# Reshaping a minibinder against a MmyB-like ligand binding domain

Our target is the ligand binding domain-containing protein of a MmyB-like transcription regulator from Streptosporangiaceae, or possibly one domain of it.

Target sequence: MVLDSIARALRLNQTERDHLFALAGPILVPVRRHAGAWQRVSPLTYELLDALERADIPACVFNHCLDILAANRPFWALHMRQDARPARDNSLPRFFFLDPDSRRLYLDWEHVATDVTAMLHFALGRHPDDPRLNELIGELLENEDFRRVWAAHHVYERASGTIAFHHPIVGDFSINYQLLRLPGDPEQFLFACTAAQGSLSASALKRLAKWAGTRGHPSHN

We begin with this 67-residue minibinder: DDDYEFLRDFLALYLELLDFSEEDKRELYRLFDRFFREWRRRNGEFYNYWSFMREFREVVDEFRRSR

The predicted pose of the binder on its target:
Amino acid sequence: MVLDSIARALRLNQTERDHLFALAGPILVPVRRHAGAWQRVSPLTYELLDALERADIPACVFNHCLDILAANRPFWALHMRQDARPARDNSLPRFFFLDPDSRRLYLDWEHVATDVTAMLHFALGRHPDDPRLNELIGELLENEDFRRVWAAHHVYERASGTIAFHHPIVGDFSINYQLLRLPGDPEQFLFACTAAQGSLSASALKRLAKWAGTRGHPSHN
Amino acid sequence: DDDYEFLRDFLALYLELLDFSEEDKRELYRLFDRFFREWRRRNGEFYNYWSFMREFREVVDEFRRSR
């Protein structure tokens, strides 16, 4: 185990070793999945997505492969898309590298591309034999932009950041986001977007939420 | 058609930001219907709606100038 080797090389005592493993647990420890379990989103998580929707917070749940497993209506409006299932999966990396509209939607495409590939590198380190992850990466390696950004070999799991959008309806704005592991399912992550109160970005999110409300469409159908 | 309904709801939001009469809105929805069918024929399946909405906003802008 790489963590064990690092702890021995640094000659950590038991307390230091426990701290190292606690910090690395959600990041470096391989997570075993049962067939189909990581695709199921808990009813309590849907309740959280609904609460975030009522607060005008775009949010989704994705897995370690960056598949979008569930999202609320403001999230879909923010990204100018909708749930493609069952016809297609909702792969964020495939959208980002294979759909030209990603280049139009994201003002700083290169920044987001770096984050996406860094998270895929991180996931591959945790799940080196995952068939879905390897199939996805193999497909993306046929794309020149993916090969270039992938070759930079950034490896991390981002907990928060900022994304700048060129939105065709509400205009240009930036959002802040948080990425949170979901308790009881380490293969699922909550992505939630906010903006400073009174900012231009907060106004943009309110306009997007108005659209989401008029649809009357449940976000997790 | 799920794509059609999604985009029509976005159009409704966009037109609410502009002060059109109900008669003009009805004409814009007819233009939207024709534009959607032609766009779909040229471009195929949707993965994202960005380009469609950008192009249709140009149709709305031209409509405004003609009134």

The site includes the target loop carrying M80, R81 and Q82, the stretch from H166 to I169, and helices bearing D101, R104, L105 and W211. The binder faces it with helix 1, helix 3 and the loop leading into helix 3. Every substitution is in the binder, and any residue numbered above 67 belongs to the target.

All the structures and binding verdicts here come from computation, and none from experiment.

## F6Y and M53F

In our first candidate, two hydrophobic residues change. F6 rests against R81, Q82, W211 and R215, while M53 lies on M80, P168 and I169. Predicted binding is much weaker, so we keep the starting design. The candidate cannot be placed reliably on the target, which leaves no contacts to explain why.

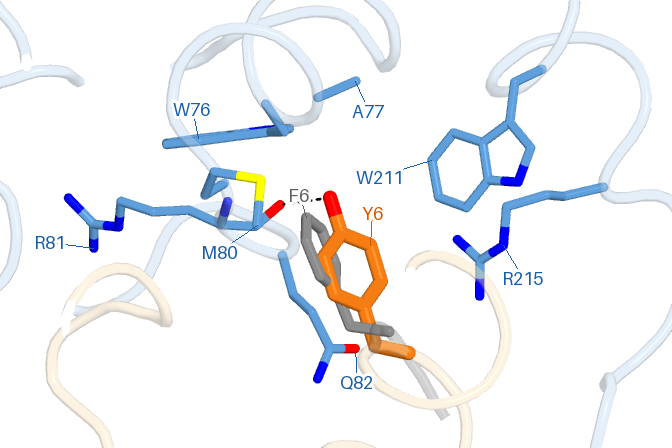
F6Y near target R81, Q82 and W211, with the old side chain in gray, the new one in orange and target residues in blue. Here and below, any dashes link polar atoms that lie close in one sampled model; some don't hold up in repeat predictions, and the text doesn't count them.

## F6Y, M53F and R54Y

Now take the same pair and also replace R54, which only grazes P168. This candidate is expected to be a weaker binder than the start, and we set it aside.

It does have a defined pose. Y6 hydrogen-bonds to the R81 backbone, F53 keeps methionine's neighbors, and Y54 to the backbones of R104 and H166 adds hydrogen bonds. However, Y6 leaves W211 and R215, and binder N48 loses its backbone partners H79 and M80. Since R54Y alone separates this from the previous candidate, it appears to help in this setting.

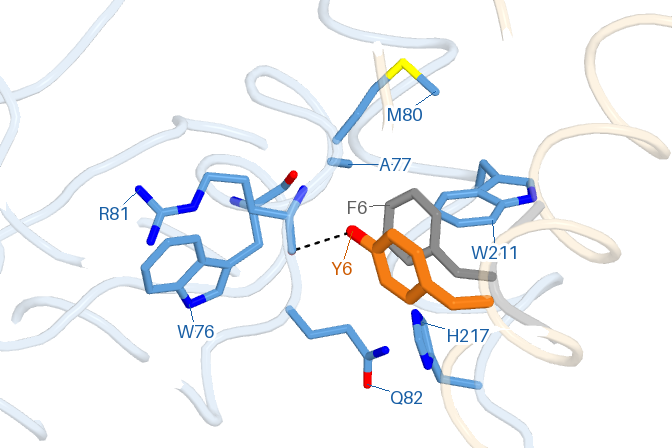
F6Y beside target M80, R81 and Q82.

## L13E, E16P and S51D

L13 touches W211, E16 forms a salt bridge with K210, and S51 hydrogen-bonds to D101. With all three replaced, predicted binding is far weaker, and the start remains the best design so far.

No dependable pose emerges, but each substitution is chemically suspect. Glutamate puts charge against an aromatic ring, proline disrupts helices, and aspartate could repel D101.

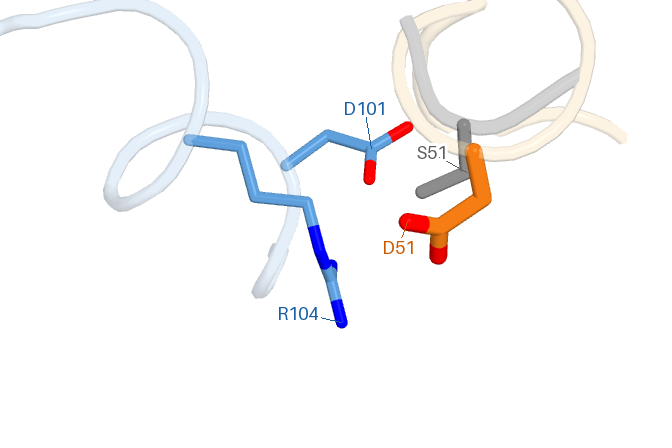
S51D near target D101 and R104, with the variant overlaid on the earlier design's pose.

## F6Y, W50L and R54Y

Here the two tyrosines accompany a substitution at W50, which contacts D101, R104, L105, H166 and P168 and hydrogen-bonds to the H166 backbone. The result is expected to be a much stronger binder, and all three substitutions carry forward.

L50 nestles among M80, F95, D101, L105 and P168. Y54 takes over the contacts with R104 and H166, hydrogen-bonding to the L105 and H166 backbones. Y6 bonds to the R81 backbone while retaining phenylalanine's neighbors, and binder N48 switches its hydrogen bonding to D99. Perhaps the smaller leucine makes room for Y54, though its contribution is not isolated.

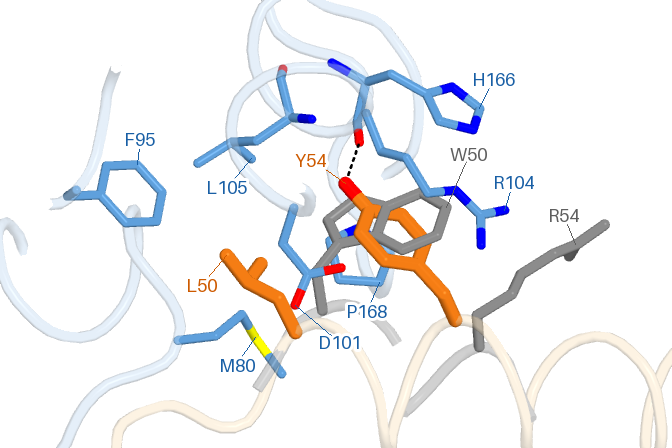
W50L and R54Y among target M80, F95, R104, L105, H166 and P168.

## Y6F, A12R and Y54R

Next we revert both tyrosines, with their backbone hydrogen bonds to R81, L105 and H166, and replace A12, which has no steady partner. Predicted binding is much weaker, and we keep the tyrosines.

The pose is uncertain. It seems that L50 cannot sustain the interface without them, although the new arginine at 12 could share the blame.

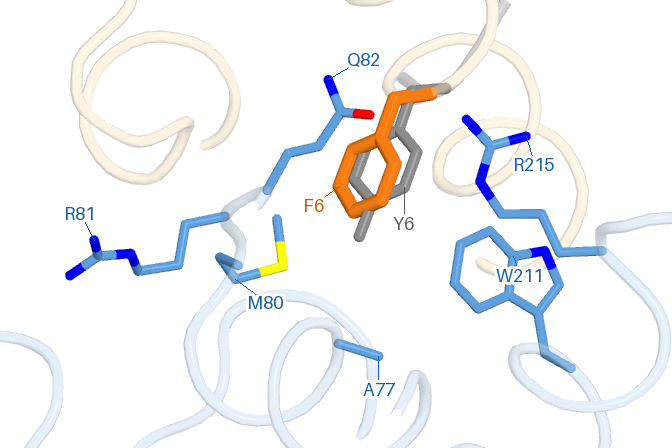
Y6F near target R81, Q82, W211 and R215.

## D2Q, L13F and L17F

D2 brushes Q82 and R215, L13 sits against I169 and R207, and L17 also meets R207. We get weaker predicted binding from this candidate, so nothing is retained.

Q2 still brushes Q82, F13 contacts I169 and W211, and F17 stays on R207. Binder Y49 gains a hydrogen bond to R85, but binder F10 loses A77. The larger rings may nudge helix 1 out of place.

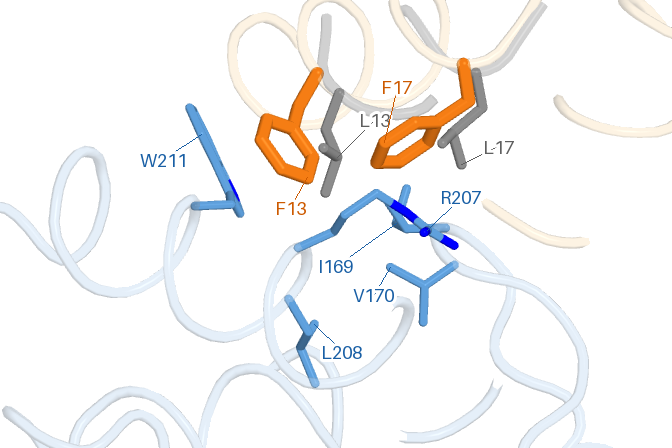
L13F and L17F beside target I169, R207 and W211.

## E5D and M53F

E5 makes only glancing contact with R215, and M53 still covers M80, P168 and I169. This pair is expected to give a weaker binder, leaving the best design so far unchanged.

Both new residues keep the same partners. Elsewhere in the binder, Y6 gains M80, Y54 gains a bond to the R104 backbone, and N48 loses R81. These shifts offer no clear explanation.

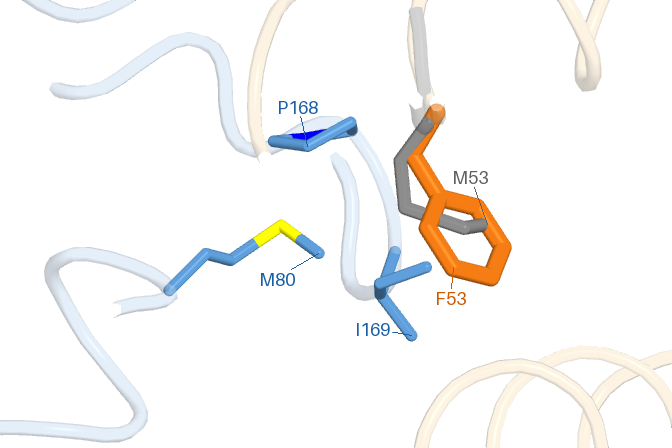
M53F against target M80, P168 and I169.

## F10L and M53F

Now we pair M53F with a substitution at F10, which touches A77, M80, I169 and W211. Predicted binding is stronger, and this becomes the best design so far.

L10 gives up A77 but holds the rest, and F53 contacts M80, P168 and I169. Notice that both positions meet M80 and I169. Shrinking one may leave room to enlarge the other, which would fit the poorer showing of every candidate combining F53 with F10. That remains an inference, since F10L is not tried alone.

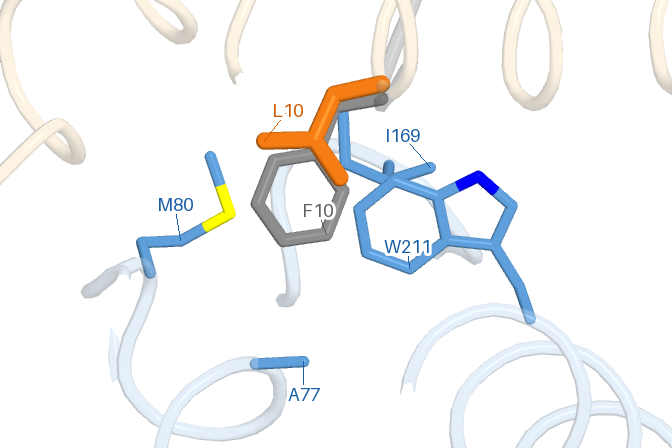
F10L among target A77, M80, I169 and W211.

## L10V, N48H and Y49F

L10 lies on M80, I169 and W211, and N48 hydrogen-bonds to D99. Y49 pairs its backbone with that of M80 and rests along M80, R81 and Q82. The candidate is expected to be a far weaker binder and is dropped.

Without a trustworthy pose, we can only speculate that valine is too short or that histidine fits poorly beside D99.

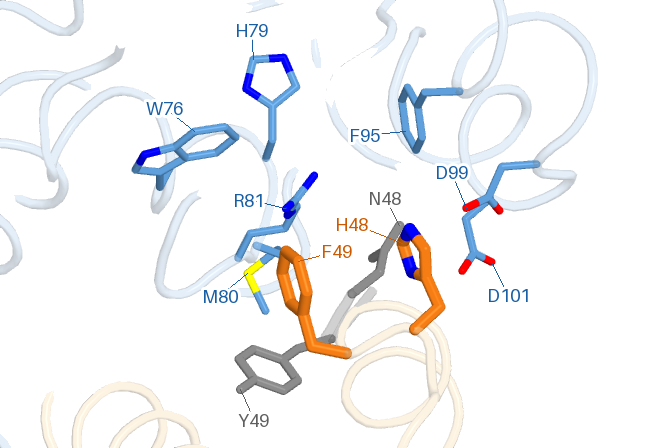
N48H and Y49F near target M80, R81 and D99, with the variant overlaid on the earlier design's pose.

## L13S, Y49F and Y54R

L13 now touches I169, R207 and W211, while Y49 follows the M80 loop and Y54 bonds to the backbones of R104, L105 and H166. Replacing them makes predicted binding much weaker, so all three stay as they were.

Again the placement is unreliable. Serine offers little hydrophobic surface, and arginine could repel R104, but we cannot apportion the loss.

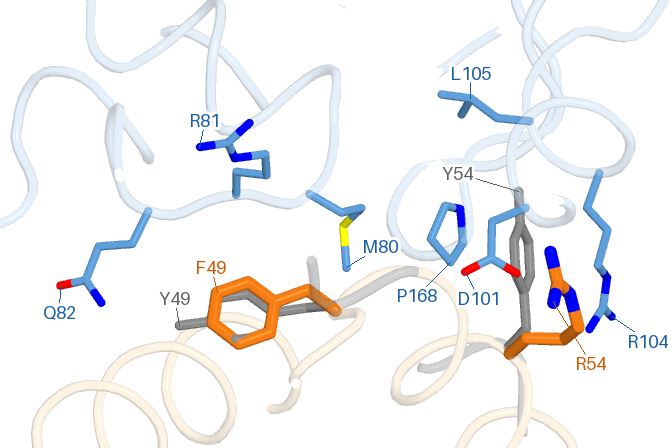
Y54R and Y49F near target M80, R81, R104 and L105, with the variant overlaid on the earlier design's pose.

## Y47V and F53K

Y47 leans on R85 and P86, and F53 covers M80, P168 and I169. A much weaker binder is expected here, and neither substitution survives.

There is no credible pose to inspect. Lysine would bring charge into a nonpolar patch, a plausible cost, although valine may also matter.

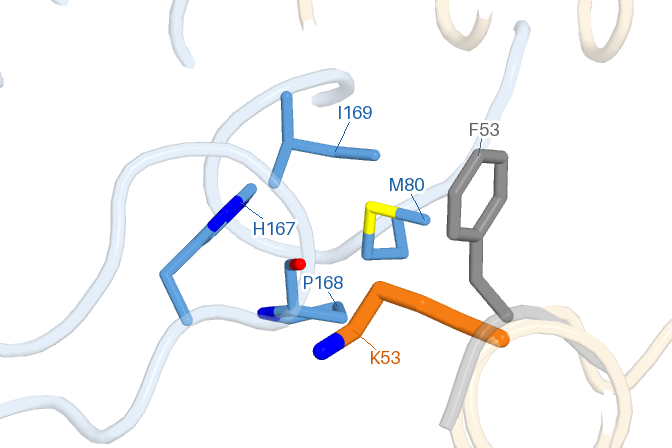
F53K near target M80, P168 and I169, with the variant overlaid on the earlier design's pose.

## D2E, Y47G and F63W

D2 just reaches Q82, Y47 contacts R85 and P86, and F63 has no steady target partner. With these replaced, predicted binding is stronger, and we carry all three forward.

E2 forms a salt bridge with R85 and hydrogen-bonds through its backbone to Q82. G47 only skims R81, R85 and D89, and W63 makes no lasting contact. Glutamate's longer reach, perhaps with R85 freed from the tyrosine, could explain the gain, but no single substitution can claim it.

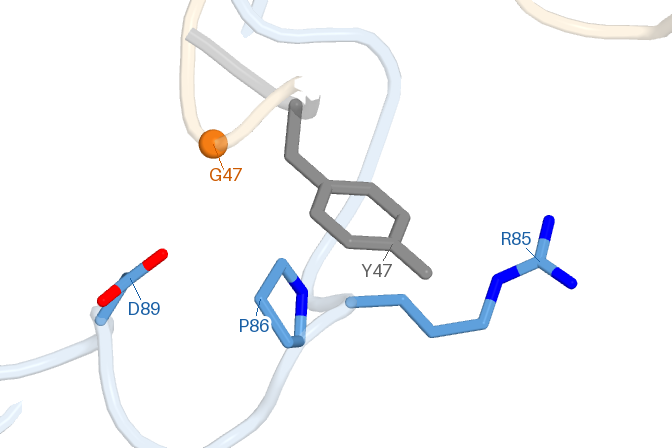
Y47G beside target R85, P86 and D89.

## D3N, L13M and E58D

D3 and E58 lightly touch Q82 and R104, respectively, while L13 spans I169 and W211. Predicted binding comes out far weaker, and the best design so far stands.

N3 still grazes Q82, D58 has no steady contact, and M13 keeps only W211. Binder E2 also loses its salt bridge, binder D9 leaves W211, and binder Y49 leaves R81. Such scattered losses suggest a general loosening of the interface.

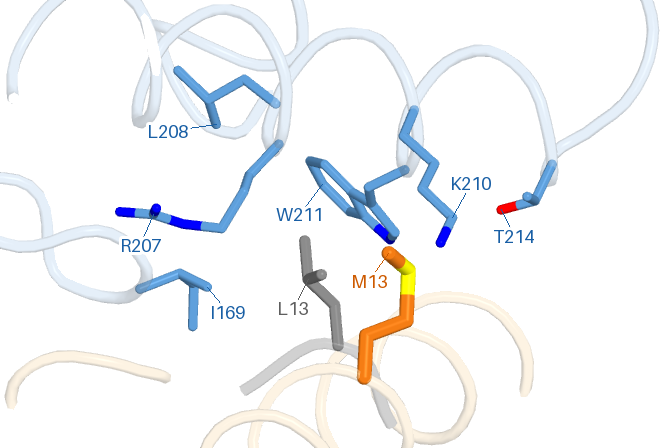
L13M near target I169 and W211.

## L10M, L13K and G47E

Both leucines contact I169 and W211, L10 also reaches M80, and G47 passes close to D89. This candidate is expected to be a much weaker binder, so we discard it.

M10 gains a backbone hydrogen bond to W211, but both it and K13 lose I169, and M10 loses M80. Binder Y6 and D9 come away from W211, while E47 puts negative charge near D89. Lost hydrophobic contact and repulsion probably both contribute.

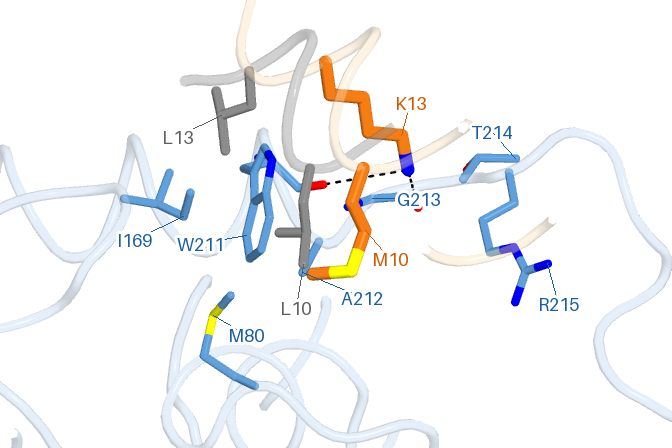
L13K and L10M near target M80, I169 and W211.

## E2Q, Y14F and L17D

E2 engages Q82 and R85, Y14 rests on I169, and L17 lies against V170 and R207. Their replacement gives much weaker predicted binding and is not kept.

D17 gains a salt bridge with R207, but Q2 loses the one with R85, and F14 scarcely reaches I169. Binder Y6 also loses R81, and binder L10 loses M80. The new charge pair apparently cannot offset all that.

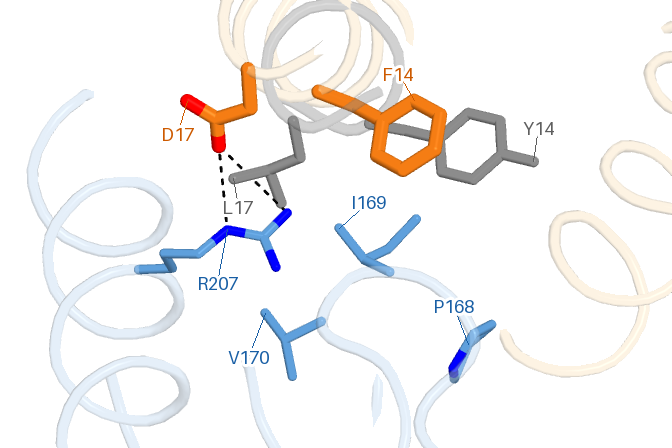
L17D and Y14F near target I169, V170 and R207.

## What this target wants

The best design overall is the one completed by D2E, Y47G and F63W: DEDYEYLRDLLALYLELLDFSEEDKRELYRLFDRFFREWRRRNGEFGNYLSFFYEFREVVDEWRRSR

It also carries F6Y, F10L, W50L, M53F and R54Y. Its modelled interface is confident, and its predicted binding is much stronger than the start's.

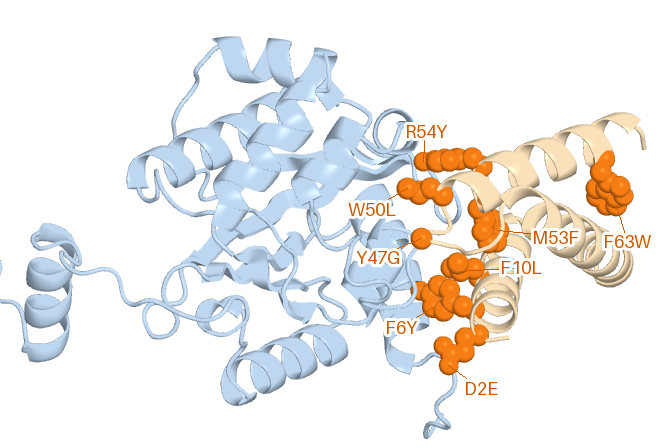
The final complex, with the target in pale blue, the binder in pale orange and side chains that differ from the start as orange spheres.

The predictions favor a hydrophobic center of matched sizes: leucines at binder positions 10 and 13 against I169 and W211, leucine at 50 toward F95 and L105, and phenylalanine at 53 over M80, P168 and I169. Binder Y14 and L17 extend this surface.

Around it, they favor tyrosines at 6 and 54, whose rings lie against the target while their hydroxyls reach its backbone. Binder Y49 follows the M80 loop, N48 bonds to D99, and acidic residues at 2 and 9 pair with R85 and R215.

They disfavor charge at 13 or 53, acids at 47 or 51 near the target's aspartates, and phenylalanine at both 10 and 53. Because the substitutions come in groups, these preferences are best read as combinations that suit the modelled site.